# Reworking a minibinder against a family 19 glycoside hydrolase

The target is a glycoside hydrolase family 19 protein from Hyphomicrobiales, possibly a single domain of it. The site is a largely helical surface with adjoining loops.

Target sequence: MDRTACFAALRRRTSGVFGTSLSQSQVDGINGILDAFATHGDGRDKTLAYALVTAYHETGARMVPVREGFAKDDVSARRIVAKREYGQPAGKYGHVFYGRGQVQLTWLKNCVASSKDAGYDLVAYPDKMLDPVISARVMIKGLLDGRWNGAGKGIAPTCP

The binder has 63 residues arranged in three helices.

Starting sequence: MTREERYREEVARLADFVAVILKESNPNISLEELEREVLEVMEELYRTGRDLPFARFFRRLRR

Here is the predicted structure of the unmutated complex.
């Protein structure tokens, strides 16, 4: 894939989703998703479309891992989600499992289920979902195995 | 412009975004087919996200 040509084409689309201002941060985020798809994806157009649309929607077009509400830190995110059921401390470390990453991974149970793909215990270290490589990997692998759809069974392709 | 019209425009612009990426590996991709796939993805994000992380903004905006 000629990524330079892709980003140039995206910048030329003045009425497109990014307008004329595709930032380096957005480029980095899209590249991270493309890298994770190349490594962990299934080569299907639908899978990549799912990942890109999910990241666009969940990050407010930022395309990089974010805290819920685009909060700058844990304290601010906790304040934003304070009245939500998932906004309460949970698990043995007392963290709050608000949305993190390009997929906005939310809830203790989803962090438990995603720890294998992350390569870290996300119950202990939920902020690992803010790492660009971990975020994109968890997104791609989760889409493929249906971990997020609540069914507990891979619907192919299943998106939780 | 209505909310539904804005939603359909967003789907079309997202499909164009994805098409730019996918045309490098699939130059024959149909934009109409891709718009249908993007709409399905957007609707599935909404339906499956009631208990999942990525539909909370949709649910709020759609209600």
């Amino acid at each position: 894939m000629d990524r330079t040509a892709c980003f140039a084409a995206l910048r030329r689309r003045t009425s497109g989703v990014f307008g004329t201002s595709l930032s380096q941060s957005q480029v980095d985020g899209i590249n991270g998703i493309l890298d994770a798809f190349a490594t962990h994806g299934d080569g299907r157009d639908k899978t990549l479309a799912y990942a890109l649309v999910t990241a666009y929607h969940e990050t407010g077009a930022r395309m990089v891992p974010v805290r819920e509400g685009f909060a700058k830190d844990d304290v601010s995110a906790r304040r934003i989600v304070a009245k939500r059921e998932y906004g309460q401390p949970a698990g043995k470390y007392g963290h709050v499992f608000y949305g993190r990453g390009q997929v906005q991974l939310t809830w203790l149970k989803n962090c438990v289920a995603s720890s294998k793909d992350a390569g870290y215990d996300l119950v202990a270290y939920p902020d690992k979902m803010l790492d660009p490589v971990i975020s994109a990997r968890v997104m791609i692998k989760g889409l493929l195995d249906g971990r997020w759809n609540g069914a507990g069974k891979g619907i192919a392709p299943t998106c939780p | 412009m209505t909310r539904e019209e804005r939603y359909r425009e967003e789907v079309a612009r997202l499909a164009d975004f994805v098409a730019v990426i996918l045309k490098e590996s699939n130059p024959n991709i149909s934009l109409e087919e891709l718009e249908r796939e993007v709409l399905e993805v957007m609707e599935e994000l909404y339906r499956t996200g009631r208990d999942l992380p990525f539909a909370r903004f949709f649910r709020r905006l759609r209600r």

All structures and binding outcomes here are computed, not measured. Each round makes substitutions in the template, meaning the best design so far.

## Round 1: Leu14Met and Phe54Glu

The binder gets methionine in place of Leu14, which touches target Val17 and Tyr56, and glutamate in place of Phe54, which touches target Val103 and Trp148.

Predicted binding drops, so the template stands. The binder shifts, with Met14 against target Val53 and Tyr56 and Glu54 just grazing target Trp107. Lost aromatic packing may be the cause, though either substitution could be responsible.

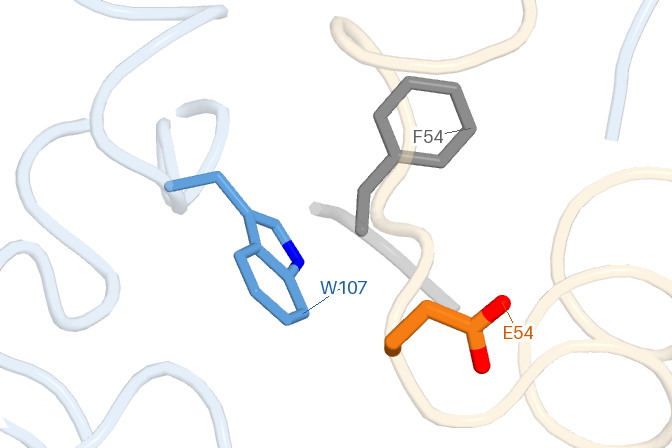
Phe54Glu near target Trp107, with the old binder laid onto the new pose: old side chain gray, new one orange, target blue. Each close-up shows one of several predicted models, with close polar atoms joined by dashes; the text goes by what most predictions agree on, which may be fewer bonds.

## Round 2: Glu37Phe and Leu45Met

Helix 2 takes phenylalanine in place of Glu37 and methionine in place of Leu45. The glutamate only brushes target Lys46, and the leucine only brushes target Val53 and Thr54.

The predicted effect is stronger binding, and both substitutions enter the template. In a shifted pose, Phe37 lies against target Lys46, Ala49 and Tyr50, while Met45 meets target Thr54 and His57. Together they seem to turn glancing contacts into fuller packing.

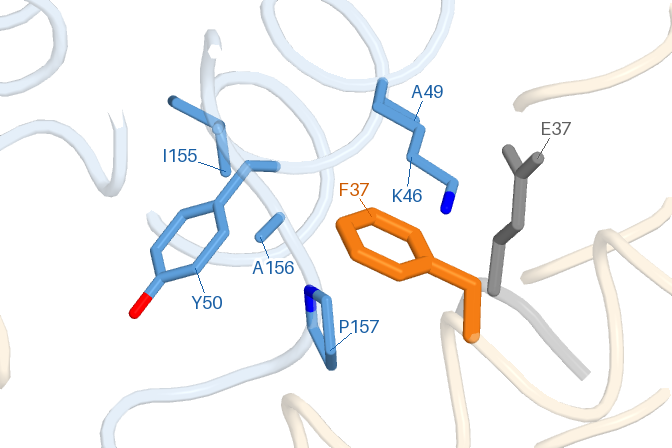
Glu37Phe with target Lys46, Ala49 and Tyr50.

## Round 3: Val20Thr and Pro53Gln

Threonine goes in place of Val20, which rests on target Cys6, Leu10 and Arg13 from helix 1. Glutamine goes in place of Pro53, which skims target Tyr50 and Glu58 from helix 3.

Our model suggests that recognition hardly changes, and the template stays. The pose shifts: Thr20 keeps target Leu10 and hydrogen-bonds to target Arg13, while Gln53 bonds to the backbone of target Val103 and Gln104. Packing lost elsewhere may offset these bonds.

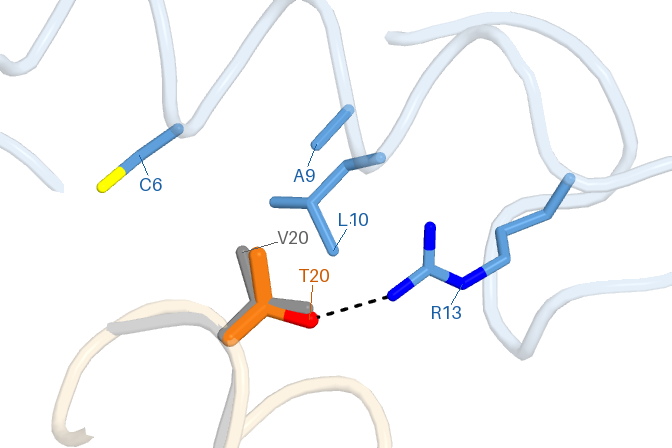
Val20Thr with target Cys6, Ala9, Leu10 and Arg13.

## Round 4: Asn28Gly, Thr48Glu and Asp51Ile

The binder's loops receive glycine in place of Asn28 and isoleucine in place of Asp51, and helix 2 receives glutamate in place of Thr48. None of the originals touches the target consistently.

The computed verdict is a gain, and all three carry forward. The binder repositions, with Ile51 against target Val53 and His57, Glu48 hydrogen-bonded to target Tyr50, and Gly28 still without a steady partner. Binder Glu35 also gains a salt bridge to target Arg13. Recruiting idle positions plausibly helps, but no single substitution can take the credit.

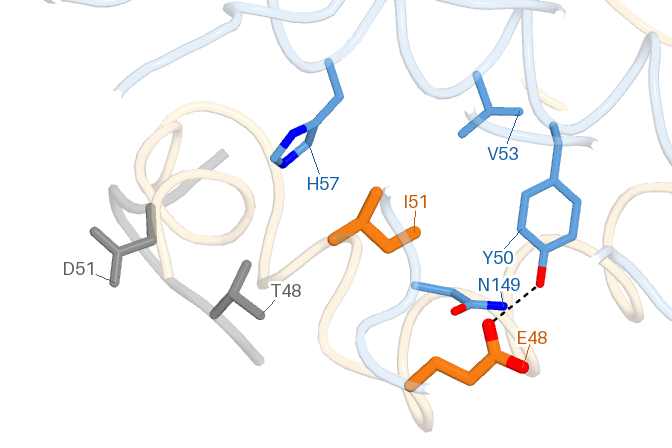
Asp51Ile and Thr48Glu with target Tyr50, Val53, His57 and Asn149, the old binder laid onto the new pose.

## Round 5: Asp16Lys and Phe54Leu

Next comes lysine in place of Asp16, a helix 1 residue salt-bridged to target Arg13, and leucine in place of Phe54, which now leans on target His57.

Here predicted binding holds steady, and neither is kept. Leu54 preserves the histidine contact, while Lys16 only grazes target Arg13 and Ser15. Binder Glu35 loses its salt bridge too, suggesting that these charge pairs are not essential.

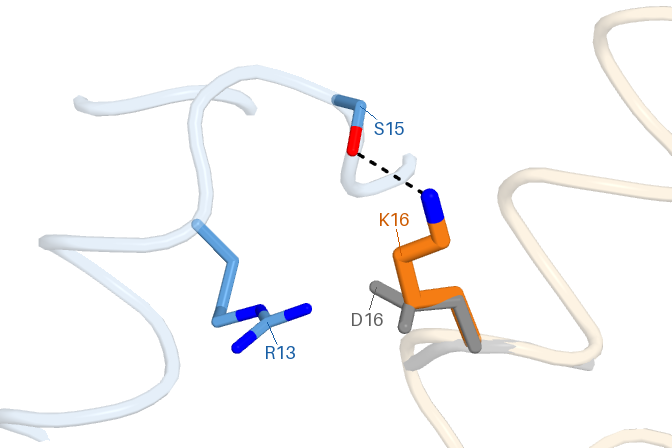
Asp16Lys with target Arg13 and Ser15.

## Round 6: Leu22Asp

Helix 1 gets aspartate in place of Leu22, which nestles against target Asp45 and Leu48.

Modelled binding falls steeply, and the template keeps its leucine. The variant cannot be placed reliably, so its contacts are unknown. Aspartate probably sacrifices hydrophobic packing while bringing a negative charge close to target Asp45.

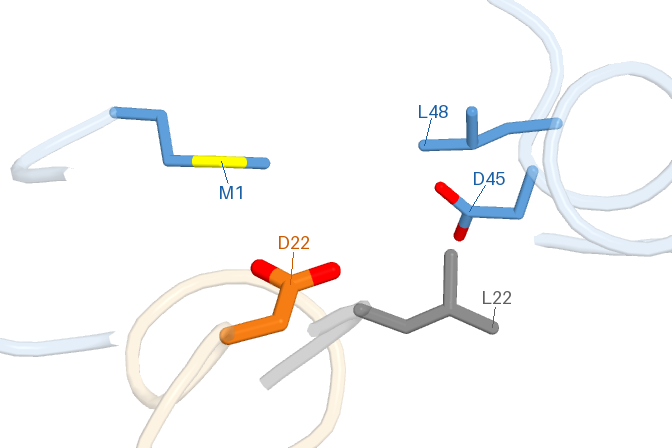
Leu22Asp laid onto the earlier pose, with target Met1, Asp45 and Leu48.

## Round 7: Arg13Thr, Phe37Lys and Phe54Asn

The binder takes threonine in place of its own Arg13, which lies along the target's Ser15, Gly16 and Val17 loop. It also takes lysine in place of Phe37, now against target Asp45 and Lys46, and asparagine in place of Phe54, against target His57.

The expected effect is weaker binding, so the template is unchanged. Thr13 still touches target Ser15 and Val17, but Lys37 and Asn54 find no lasting partners. Losing both aromatic contacts is a plausible cause.

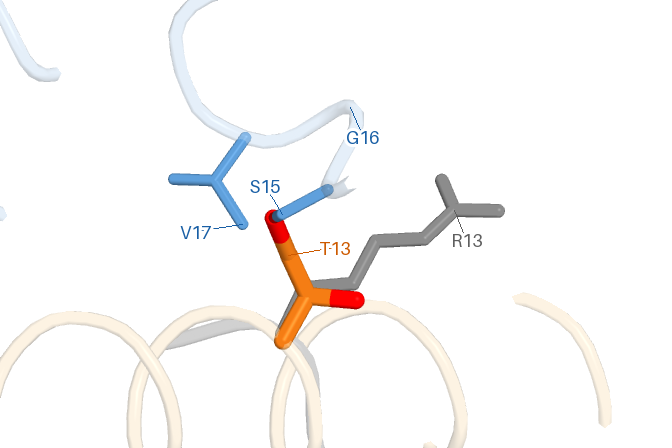
Binder Arg13Thr with target Ser15, Gly16 and Val17.

## Round 8: Arg13Gly

This round puts glycine in place of binder Arg13, removing the helix 1 side chain that lies along target Ser15, Gly16 and Val17.

Our model suggests that this enhances recognition, and the variant becomes the template. Gly13 forms a backbone-to-backbone hydrogen bond with target Val17, and binder Asp16 gains hydrogen bonds to target Ser15 and the backbone of Gly16. Glycine usually costs a helix some stability, but here its small size appears to let the target loop approach.

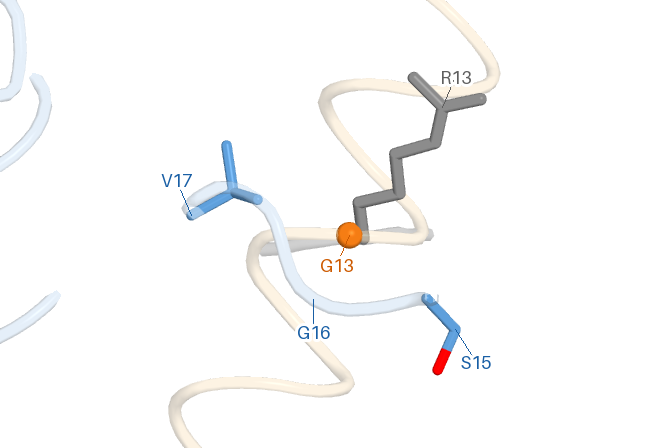
Binder Arg13Gly with target Ser15, Gly16 and Val17.

## Round 9: Val41Trp

Helix 2 receives tryptophan in place of Val41, which sits against target Tyr50.

The computed verdict is a large loss, and valine stays. Trp41 reaches target Lys46, Ala49 and Tyr50, but on helix 1, Leu14 loses target Val53, Val18 loses target Leu52, and Asp16 loses its bond to target Ser15. The bulky ring may gain its contacts by unseating the neighboring helix.

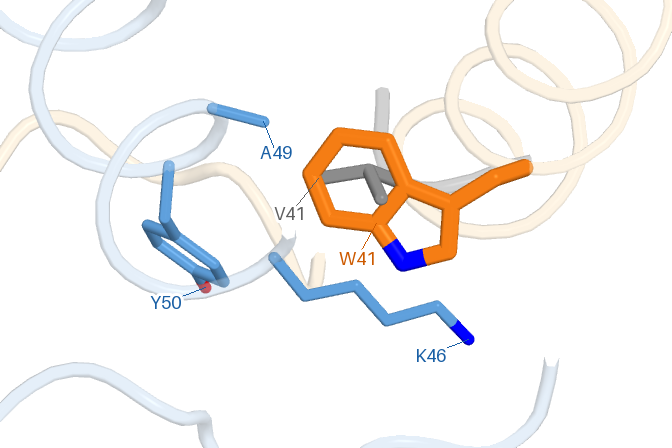
Val41Trp with target Lys46, Ala49 and Tyr50.

## Round 10: Met42Arg and Ile51Lys

Arginine goes in place of Met42, which touches target Val53 from helix 2, and lysine in place of Ile51, which touches target His57.

Here the pair sharply lowers predicted binding and is discarded. Arg42 keeps the valine contact and hydrogen-bonds to target His57, but Lys51 has no steady partner. The pose shifts, and Gly13 loses its backbone bond. Charged side chains seem to suit one or both positions poorly.

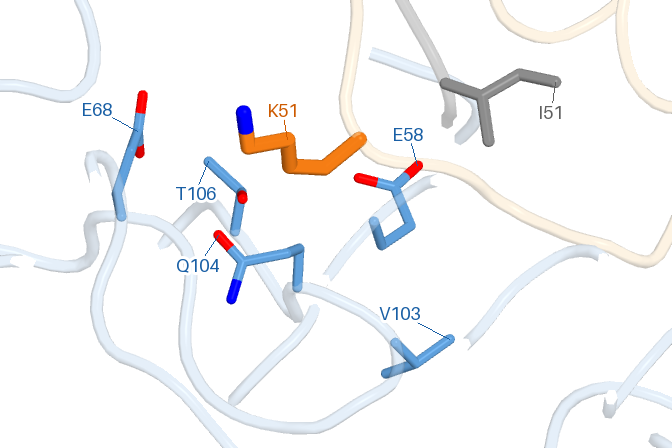
Ile51Lys with target Glu58, Glu68, Val103, Gln104 and Thr106, the old binder laid onto the new pose.

## Round 11: Pro53Gln and Arg62Leu

The binder gets glutamine in place of Pro53 and, near its tail, leucine in place of Arg62. Neither original has a steady target contact in this template.

Predicted binding stays level, and the template stands. Gln53 reaches target His57, while Leu62 remains unengaged. The added contact apparently contributes little.

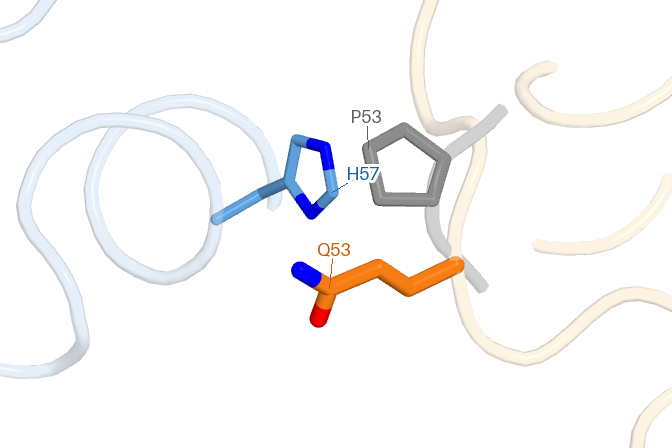
Pro53Gln with target His57.

## Round 12: Pro53Gln and Phe57Ala

Glutamine in place of Pro53 now accompanies alanine in place of Phe57. Both helix 3 residues lack a stable target contact.

Binding is expected to be neither stronger nor weaker, and the pair is dropped. Gln53 and the backbone of binder Arg50 hydrogen-bond to target His57, while Ala57 stays out of the interface. The contacts do not explain why these bonds bring no benefit.

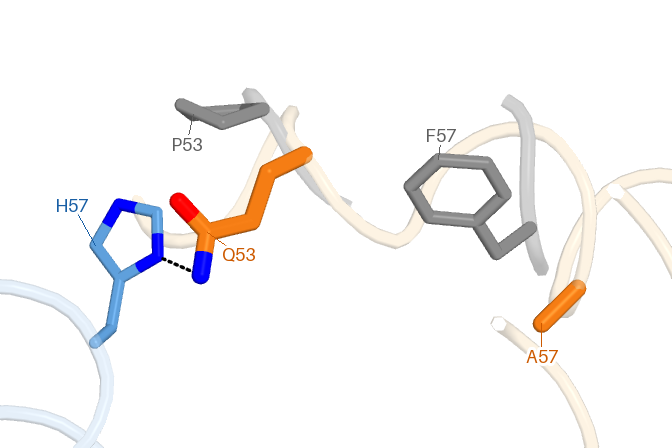
Pro53Gln and Phe57Ala with target His57.

## Round 13: Glu10Leu, Leu22Phe and Leu52Gln

Helix 1 takes leucine in place of Glu10, which hydrogen-bonds to target Tyr56, and phenylalanine in place of Leu22, which contacts target Asp45 and Leu48. Helix 3 takes glutamine in place of Leu52, which skims target His57.

Our model suggests that these severely hinder recognition, so none is kept. No trustworthy pose emerges. A lost hydrogen bond or crowding at binder position 22 could be responsible, but the three effects cannot be separated.

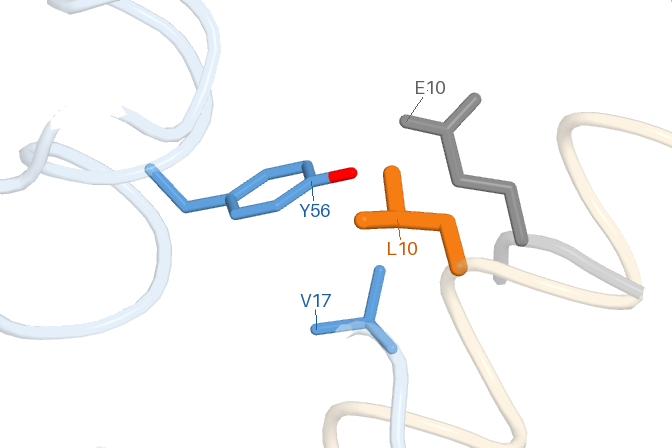
Glu10Leu laid onto the earlier pose, with target Val17 and Tyr56.

## Round 14: Val20Thr

The only substitution is threonine in place of Val20, now resting on target Ala9, Leu10 and Arg13.

The computed verdict is neutral, and valine remains. Thr20 keeps the same partners, probably because threonine closely matches valine's branched shape.

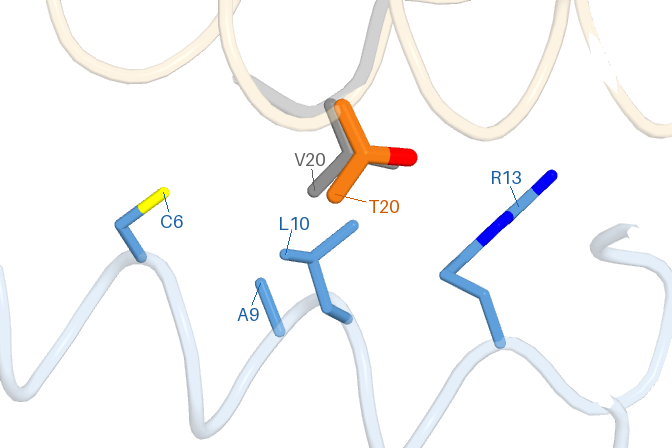
Val20Thr beside target Cys6, Ala9, Leu10 and Arg13.

## Round 15: Val20Thr and Pro53Gln

The current template receives threonine in place of Val20, which touches target Ala9, Leu10 and Arg13, and glutamine in place of the unengaged Pro53.

Here the pair keeps predicted binding steady and is not adopted. Thr20 retains those contacts, and Gln53 merely brushes target His57. As in round 3, both positions seem tolerant of these substitutions.

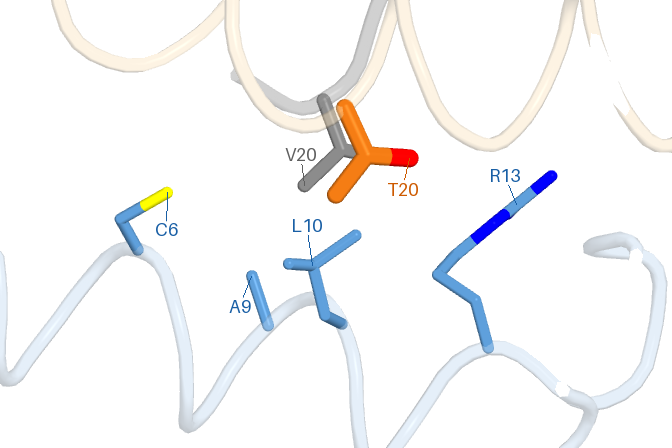
Val20Thr among target Cys6, Ala9, Leu10 and Arg13.

## Round 16: Arg50Met and Ile51Phe

The loop after helix 2 gets methionine in place of Arg50, which touches target Tyr50 and Asn149, and phenylalanine in place of Ile51, which touches target His57.

Modelled binding stays level, leaving the template as it is. Met50 keeps target Asn149, and Phe51 settles on target Val53. The loop appears to trade one set of nonpolar contacts for a comparable one.

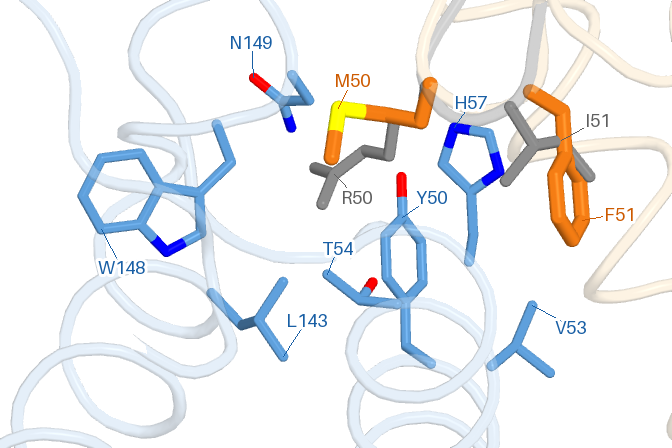
Arg50Met and Ile51Phe with target residues including Tyr50, Val53, His57 and Asn149.

## What this target wants from a binder

The best design comes from round 8 and is predicted to bind far better than the start, with a confidently modelled interface. Its new residues are Gly13, Gly28, Phe37, Met45, Glu48 and Ile51.

Final sequence: MTREERYREEVAGLADFVAVILKESNPGISLEELERFVLEVMEEMYREGRILPFARFFRRLRR

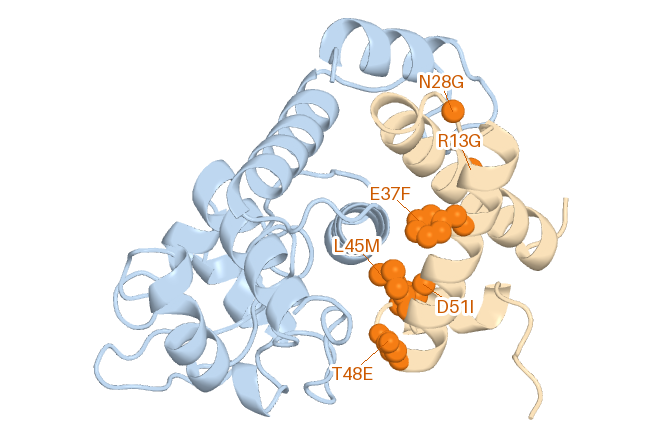
The final complex, with the target pale blue, the binder pale orange and side chains that differ from the start as orange spheres.

The predictions favor a hydrophobic face on helix 1. Binder Leu14, Phe17, Val18, Val20, Ile21 and Leu22 cover a target surface that includes Leu10, Phe18, Leu48, Leu52 and Tyr56, although positions 17, 18 and 21 are never varied. Glycine is favored at binder position 13, where the backbone bonds to the target loop, and binder Glu10 and Asp16 add polar contacts nearby.

On helix 2 and beyond, the favored binder has an aromatic ring at 37, compact valine at 41, methionines at 42 and 45, and hydrophobic side chains at 51 and 54. Except at 41, that evidence comes from combined substitutions. Threonine at 20 and glutamine at 53 are tolerated without a predicted gain.

The clearest things to avoid are aspartate at binder position 22 and tryptophan at 41, each of which alone causes a large predicted loss. The predictions also disfavor the combinations that put charged or polar residues at 37, 42, 51 or 54, and the one that replaces binder Glu10, Leu22 and Leu52 together.